The target is ubiquitin-fold modifier-conjugating enzyme 1 from Drosophila pseudoobscura pseudoobscura. The site comprises one face of a helix, where hydrophobic side chains lie among charged ones, and a neighbouring strand and loop.

Target sequence: MVDDSTRKTLSNIPLLQIRAGPREKDVWVQRLKEEYHALIMYVKNNKQSGSDWFRLESNKEGTKWFGKCWYMHNLLKYEFDVEFDIPVTYPTTAPEIALPELDGKTAKMYRGGKICLTDHFKPLWARNVPKFGIAHAMALGLAPWLAVEVPDLIEKGIITYKEK

Starting design, a 76-residue minibinder: RSRSALEALREELFQMLQGEGRELLRDAYEEAIREGDRKRVRAAEELKEELDEARREGASDEEQADLMRKLLRIIQ

Backbone model:
Amino acid sequence: MVDDSTRKTLSNIPLLQIRAGPREKDVWVQRLKEEYHALIMYVKNNKQSGSDWFRLESNKEGTKWFGKCWYMHNLLKYEFDVEFDIPVTYPTTAPEIALPELDGKTAKMYRGGKICLTDHFKPLWARNVPKFGIAHAMALGLAPWLAVEVPDLIEKGIITYKEK
Amino acid sequence: RSRSALEALREELFQMLQGEGRELLRDAYEEAIREGDRKRVRAAEELKEELDEARREGASDEEQADLMRKLLRIIQ
């Protein structure tokens, strides 16, 4: 069962259809088109609603993704690099999103800054293969992780605001 | 990234000016931002037209994906 917040998030991101990972050449490119489309729609929706919280790019092959994400806490905008590779078993396996700047700074991440998602995320992802993609991993994985962890890290003094 | 550097420059110039000069600098800065936004919107529209044409002409999935990758980048 999904809550209202998850349902609203899902209504703003197109579902994907093609089950293909990066080793499946031509079919992967078709899946990649779906990934870009879902991200374009999600980014446009975020800009229209004033919640423009990430930027993502990929290499030409769509196998390496990188960018930045932001979280507002007490009127300050905290920025983190974000990166991940597409796993060979994608989309069965969700990407392991990493925030390398936070590596070693919270128990809620694995080696290399790979975020530790909630116990609910993996079953939710698995039930929706191949319909969830990169945009869904951002919206349902990373965004909730930031909302829980970043305020805690700031209040503990583990991270501080960096003027740019 | 470059937005933060522009904001720092704007603040320094603002401190150097007084009165009506500050208002004129602020107006010029805001118009420069708006012009950059207009150019980005035009570039995004041109990419979208290019993608639509590529689809009509039966361009390869790889070509279409590359255009979509560029469109994603420009709209962010």

All structures here are predicted, and every binding outcome is computed from their interfaces rather than measured. Each mutant is built on and compared with the current lead, initially the starting design. Target residues are identified as such; all others belong to the binder. At the outset, binder helix 3 lays Met68, Leu71, Leu72 and Ile75 across a patch around target Tyr36, Leu39, Ile40 and Val43.

The first mutant combines Arg3→Ser, Ala5→Glu and Asp27→Glu, at helix 1 positions with no persistent target contact. These changes likely leave complex formation unaffected and are not kept. None of the new side chains engages the target, although the Gln76 backbone gains hydrogen bonds to target Lys47 and Arg55.

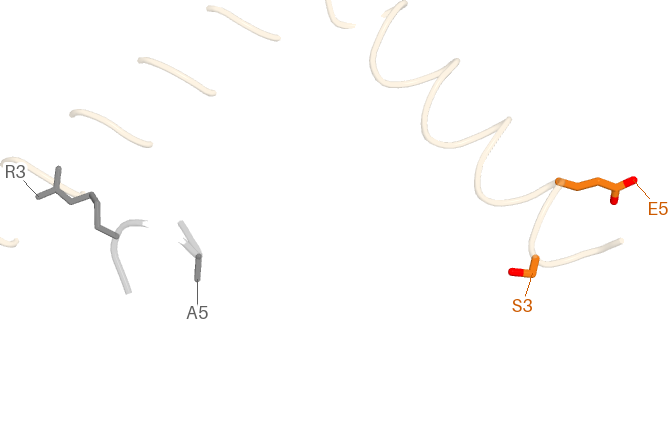
Arg3→Ser and Ala5→Glu, with the old binder overlaid on the new pose, old side chains gray and new ones orange; target residues, blue in other close-ups, are too distant to appear. The close-ups each come from a single predicted structure, whose polar contacts are dashed; the discussion ignores those that don't recur across predictions.

Leu13→Asn and Met16→Trp replace two more helix 1 residues that lack a stable partner on the target. When introduced into this binder, they have no appreciable effect on predicted binding, and the lead stands. Neither replacement settles against the target, which probably explains the indifference to such different chemistry.

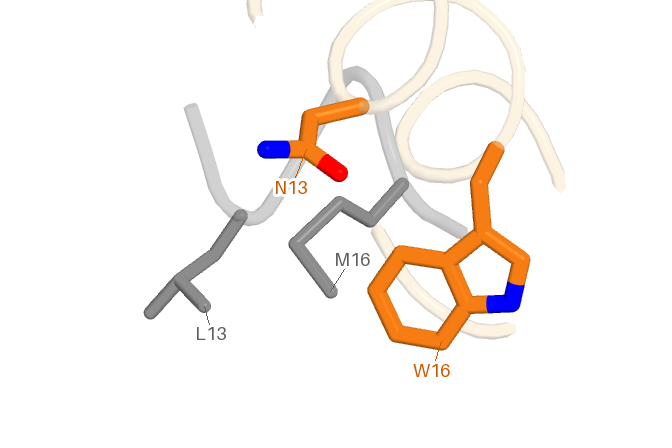
Leu13→Asn and Met16→Trp, with the old binder overlaid on the new pose and no target residue in range.

Arg1→Met, Leu13→Asn and Asp66→Glu alter two residues without lasting contacts and, in helix 3, an aspartate that grazes target Lys60. Checked in silico, the mutant looks like a slight upgrade and becomes the current lead. Met1 and Asn13 remain unengaged and Glu66 still only grazes that lysine, while Arg69 gains a hydrogen bond to the backbone of target Ser58. No single change can be credited.

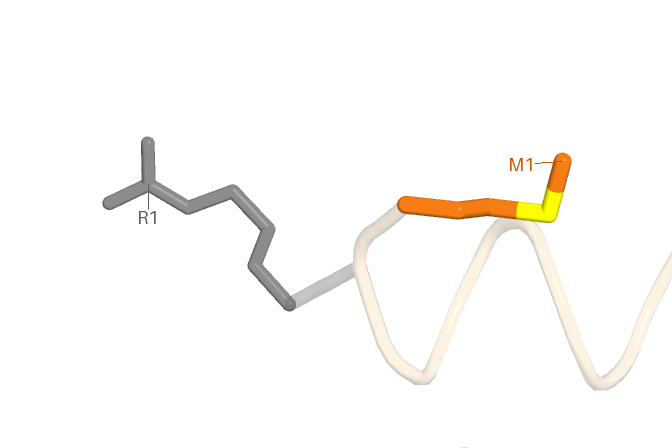
Arg1→Met, with the old binder overlaid on the new pose and no target residue nearby.

Gln15→Glu places a negative charge at a helix 1 position that makes no regular target contact. It likely leaves complex formation unaffected and is dropped. Glu15 finds no partner either, and new contacts from Ser2 to target Asp3 and Ser5, and from Arg3 to target Ser5, bring no evident benefit.

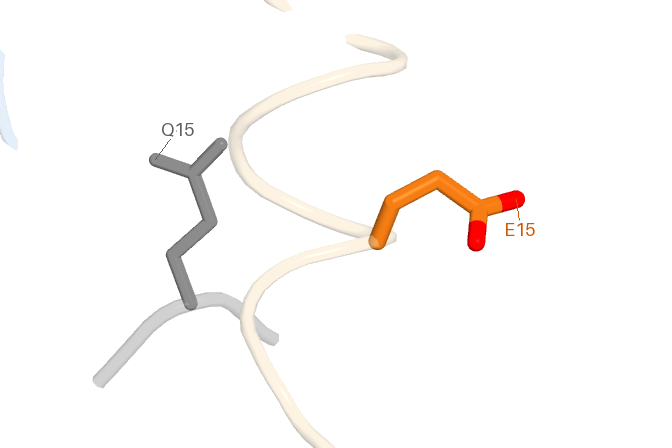
Gln15→Glu, with the old binder overlaid on the new pose and no target residue close enough to draw.

Gln64→Glu, Ala65→Trp and Gln76→Asp come together. In helix 3, Gln64 hydrogen-bonds to target Lys33, and Ala65 brushes target Val29, Lys33 and Tyr36. The terminal Gln76 rests on target Val43 and Arg55 and hydrogen-bonds to the backbone of target Leu56. In this binder, the changes have no net effect on modelled binding and are not retained. The pose shifts: Glu64 and Asp76 form salt bridges with target Lys33 and Arg55, respectively, while binder Trp65 meets target Leu32 and Trp65 and bonds to the backbone of target Lys60. These gains may be offset because Asp76 loses the glutamine's backbone bond and sits near the like charge of target Glu57.

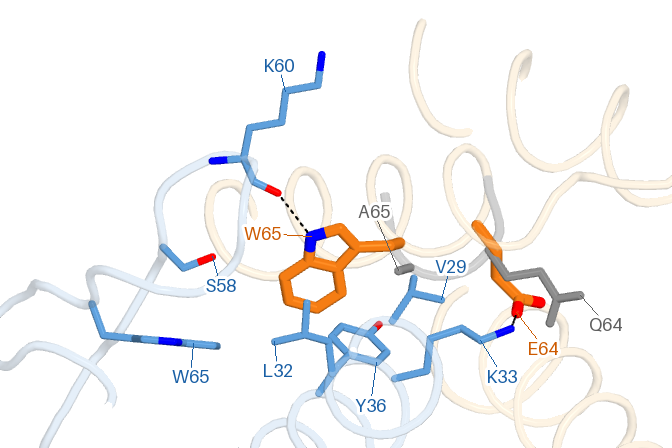
Ala65→Trp and Gln64→Glu among target residues including Leu32, Lys33, Tyr36, Lys60 and Trp65.

Leu72→Ile alters a helix 3 residue seated on target Tyr36, Leu39 and Ile40. By computation it looks like a downgrade, so leucine stays. Isoleucine touches the same residues, and the contacts do not clearly explain the loss. Its β-branched shape may suit this helix less well, and Lys48 now approaches the like charge of target Lys44.

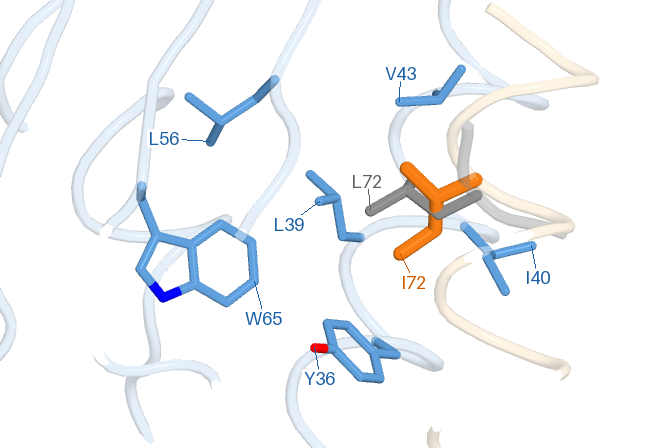
Leu72→Ile with target Tyr36, Leu39, Ile40, Val43, Leu56 and Trp65.

Gln64→Glu and Gln76→Tyr replace the glutamines that hydrogen-bond to target Lys33 and the target Leu56 backbone. The pair likely disfavors complex formation strongly and is discarded. Glu64 again bridges to target Lys33. Tyr76 lies against target Arg55 and bonds through its backbone to target Lys47 and Arg55, but gives up target Val43 and Leu56. Since Glu64 is tolerated in the earlier combination, the bulky tyrosine is the likelier cause, though it is not tested alone.

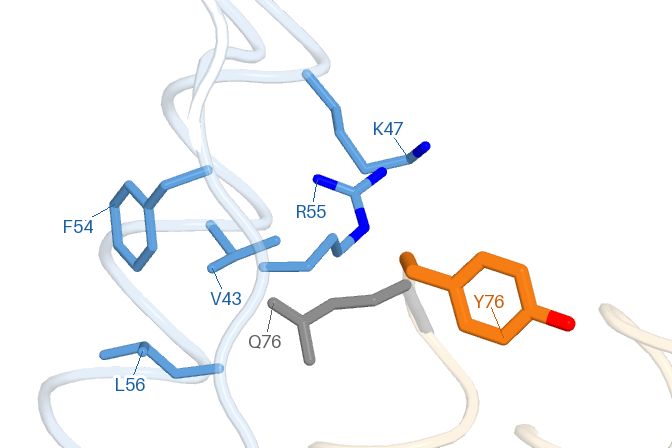
Gln76→Tyr with target Val43, Lys47, Phe54, Arg55 and Leu56.

Ala65→Tyr and Arg69→Thr both fall in helix 3. Ala65 only skims the target helix, whereas Arg69 lies along target Tyr36, Asn59 and Lys60 and bonds to the backbone of target Ser58. Introduced together, they impair predicted binding and are not kept. Tyr65 contacts target Val29, Leu32 and Tyr36 and bonds to the target Lys60 backbone, while Thr69 retains only target Tyr36. An awkward fit of the ring or threonine's low helix propensity could be responsible.

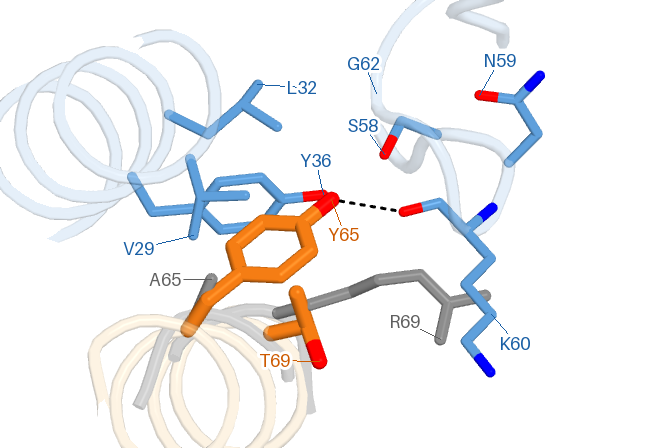
Ala65→Tyr and Arg69→Thr with target Val29, Leu32, Tyr36, Ser58, Asn59, Lys60 and Gly62.

Gln64→Trp substitutes a large aromatic group for the amide that rests against and hydrogen-bonds to target Lys33. In silico this looks like a large upgrade, and the mutant becomes the current lead. Trp64 itself hardly reaches that lysine, so its own contacts do not explain the gain. Helix 1, however, now engages, with Leu9 on target Ile18, Met16 on target His37 and Glu20 on target Met41. The benefit plausibly comes indirectly, from a second helix joining the interface.

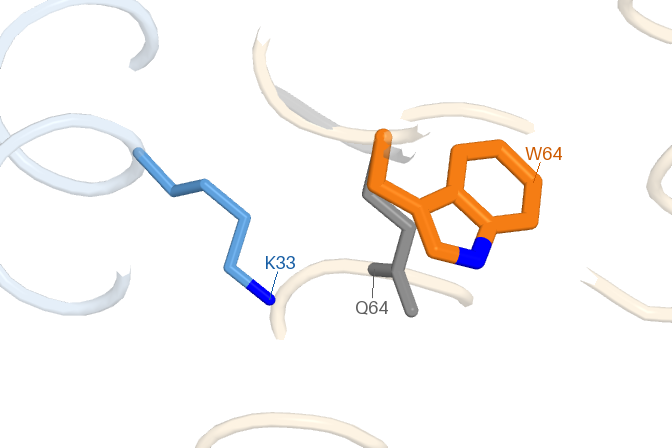
Gln64→Trp beside target Lys33.

Glu66→Met, Arg69→Tyr and Leu72→Tyr alter three helix 3 residues. Glu66 leans on target Lys60, Arg69 on target Tyr36 and Ser58 to Lys60, and Leu72 on target Leu39 and Ile40. The combination likely disfavors complex formation, leaving the lead unchanged. Met66 loses touch with the target. Tyr69 keeps target Tyr36 and Ser58 but trades the loop for target Glu57, and Tyr72 adds packing and a backbone hydrogen bond at target Leu56. Withdrawal from target Lys60, or the cost of fitting two rings, may outweigh these additions.

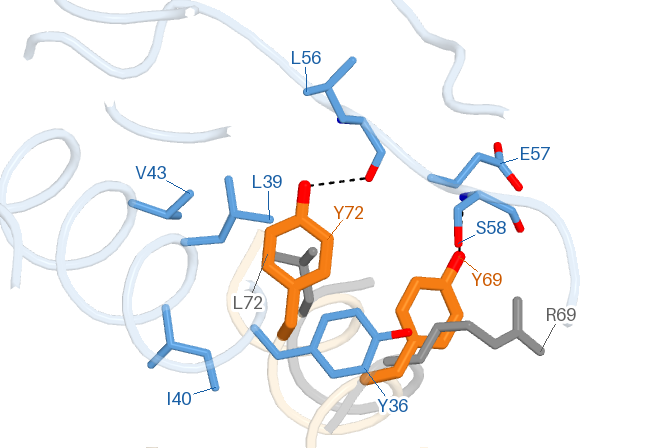
Leu72→Tyr and Arg69→Tyr with target Tyr36, Leu39, Ile40, Val43, Leu56, Glu57 and Ser58.

Arg69→Asn shortens the side chain spanning target Tyr36, Ser58, Asn59 and Lys60. In this binder it has essentially no effect on predicted binding, and arginine stays. Asn69 touches only target Tyr36, while Glu66 forms a salt bridge with target Lys60. The arginine's longer reach therefore appears dispensable, perhaps because the new bridge compensates.

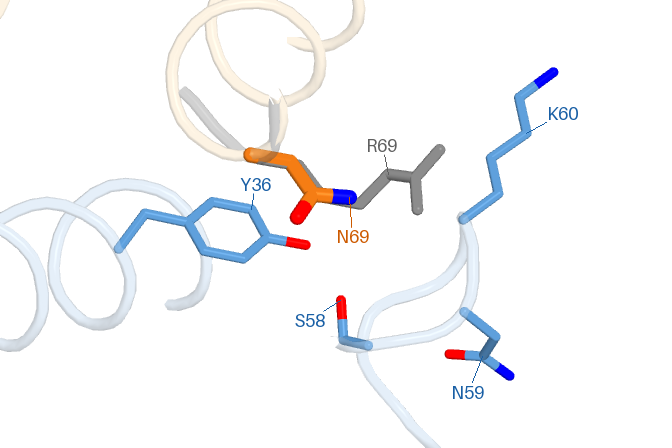
Arg69→Asn with target Tyr36, Ser58, Asn59 and Lys60.

Leu24→Asp, Met68→Trp and Gln76→Ala are spread across the interface. Leu24 in helix 1 touches target Lys44, Met68 sits among target Lys33, Tyr36 and His37, and Gln76 contacts target Val43, Arg55 and Leu56. Assessed computationally, the mutant looks like a severe downgrade and is dropped. Asp24 forms a salt bridge with target Lys44, but Glu20 loses its own. Trp68 no longer reaches target Lys33, and Ala76 holds only target Arg55. Competition for the lysine, a poorly fitting ring and loss of the terminal polar side chain may each contribute.

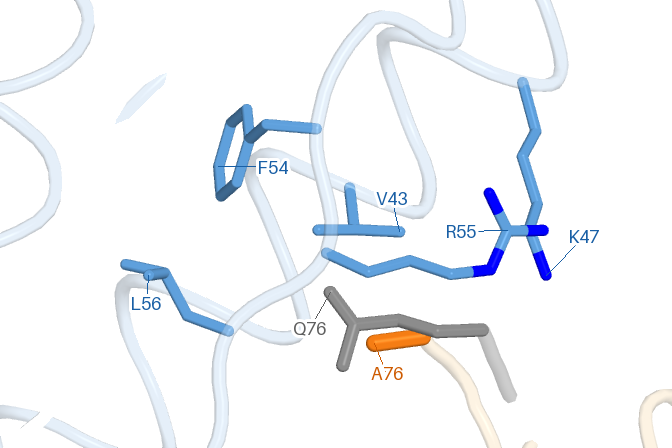
Gln76→Ala with target Val43, Lys47, Phe54, Arg55 and Leu56.

Arg42→Lys and Trp64→Asp replace a helix 2 residue with no sustained target contact and the tryptophan that skims target Lys33. They likely favor complex formation, and both enter the current lead. Lys42 remains unengaged, whereas Asp64 forms a salt bridge with target Lys33, making it the more probable contributor. Aromatic bulk is evidently unnecessary here. Glu64 makes the same bridge in earlier mutants that do not improve, so side-chain length or the accompanying changes may matter as well as charge.

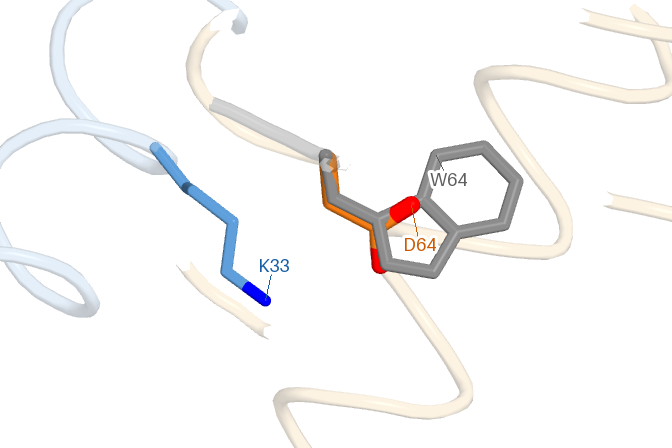
Trp64→Asp beside target Lys33.

Leu71→Phe and Ile75→Glu alter two helix 3 residues that cover target Ile40; Ile75 also touches target Val43 and bonds through its backbone to target Lys47. Once introduced, they greatly impair predicted binding and are rejected. The complex cannot be modelled reliably, so no new contacts can be assigned. A carboxylate on a hydrophobic patch is a plausible cause, though crowding by phenylalanine cannot be excluded.

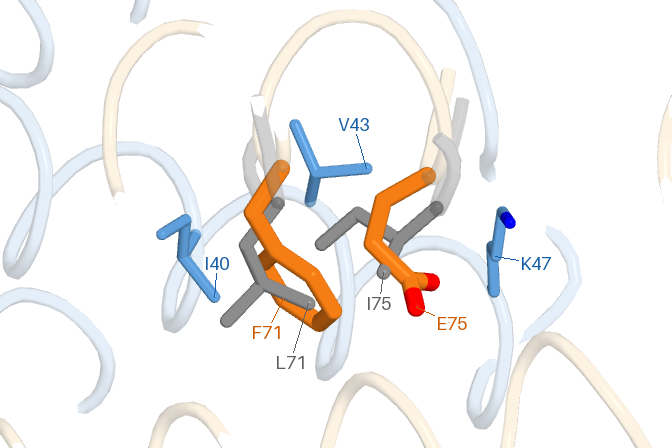
Ile75→Glu and Leu71→Phe with target Ile40, Val43 and Lys47.

Leu72→Ile and Gln76→Ser change the residue on target Leu39 and Ile40 and the one on target Val43, Arg55 and Leu56. In silico the pair looks neutral and is not adopted. Ile72 additionally reaches target Tyr36 and Val43, and Ser76 keeps target Arg55 and the hydrogen bond to the target Leu56 backbone. A small polar terminus thus seems adequate, and the earlier isoleucine penalty is either offset or dependent on context.

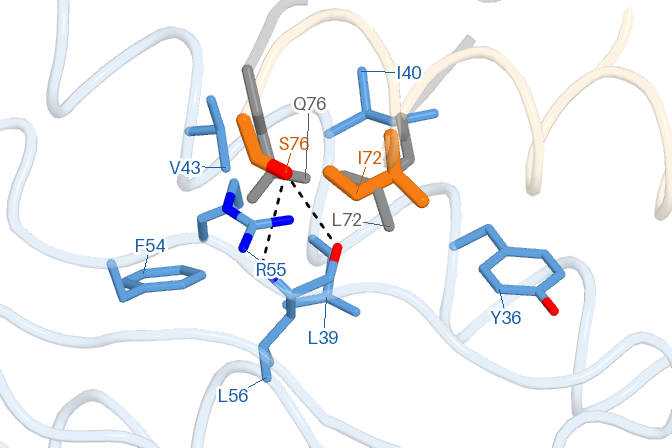
Leu72→Ile and Gln76→Ser with target Tyr36, Leu39, Ile40, Val43, Phe54, Arg55 and Leu56.

Asn13→Leu and Met16→Trp return to helix 1, where Asn13 now lightly touches target Lys33 and His37, and Met16 lies on target His37 and Met41. The changes likely favor complex formation and are carried forward. The restored Leu13 nestles against target Lys33, Glu34 and His37, and Trp16 spans target His37, Ile40 and Met41. Earlier, Trp16 brings no gain when paired with Asn13 on an unengaged helix. This suggests that the added nonpolar surface pays once helix 1 meets the target, or alongside Leu13.

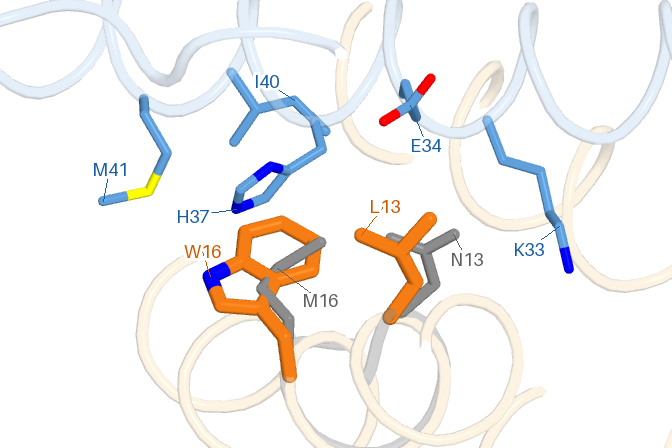
Met16→Trp and Asn13→Leu with target Lys33, Glu34, His37, Ile40 and Met41.

Leu24→Trp and Leu72→Phe enlarge one leucine on target Lys44 and another on target Tyr36, Leu39 and Ile40. Placed in this binder, they have little effect on expected binding and are not kept. Trp24 adds target Ile40 and Met41, and Phe72 adds target Leu56, but Glu20 loses target Met41 and its salt bridge with target Lys44. The gains and losses may simply cancel.

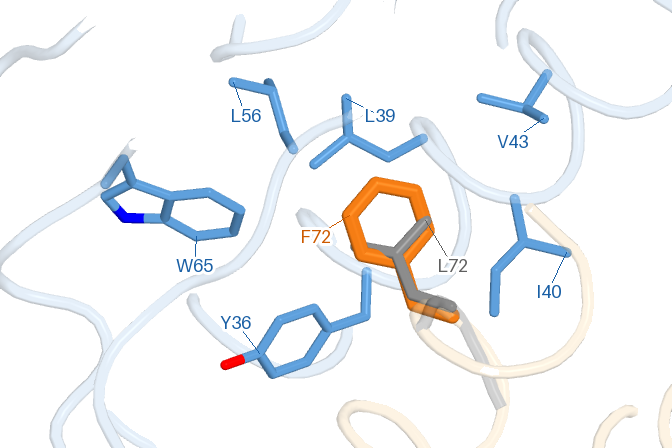
Leu72→Phe with target Tyr36, Leu39, Ile40, Val43, Leu56 and Trp65.

The best design overall is the lead produced by Asn13→Leu and Met16→Trp. It differs from the start by Arg1→Met, Met16→Trp, Arg42→Lys, Gln64→Asp and Asp66→Glu. Its interface is modelled with confidence, and its predicted binding is far better than that of the starting design.

Final sequence: MSRSALEALREELFQWLQGEGRELLRDAYEEAIREGDRKRVKAAEELKEELDEARREGASDEEDAELMRKLLRIIQ

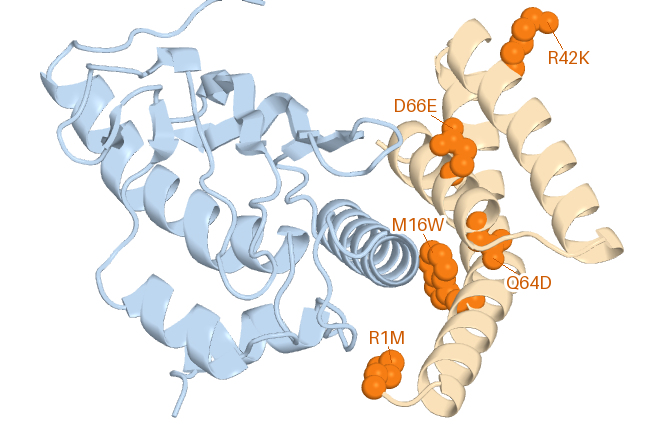
The final complex, with the target pale blue, the binder pale orange and side chains that differ from the start shown as orange spheres.

For this target, the predictions favor a hydrophobic face built from two binder helices. On helix 3, Met68, Leu71, Leu72 and Ile75 cover the patch around target Tyr36 and Ile40, and no replacement tried there gives a better mutant. On helix 1, an aliphatic residue at 13 together with a large aromatic at 16 extends the packing around target His37, while Met1, Leu6 and Leu9 meet target Ile18.

At the rim, the favored design sets acidic Asp61 and Asp64 against target Lys33, Glu20 against target Lys44, and basic Arg73 against target Glu57. Position 76 appears to need a small or medium polar side chain that bonds to the target Leu56 backbone or pairs with target Arg55, whereas position 69 accepts arginine or asparagine. Although the evidence comes from combined changes, the predictions argue against charge at 75 with added bulk at 71, tyrosine or alanine at 76, tryptophan at 68 with aspartate at 24, and paired tyrosines at 69 and 72.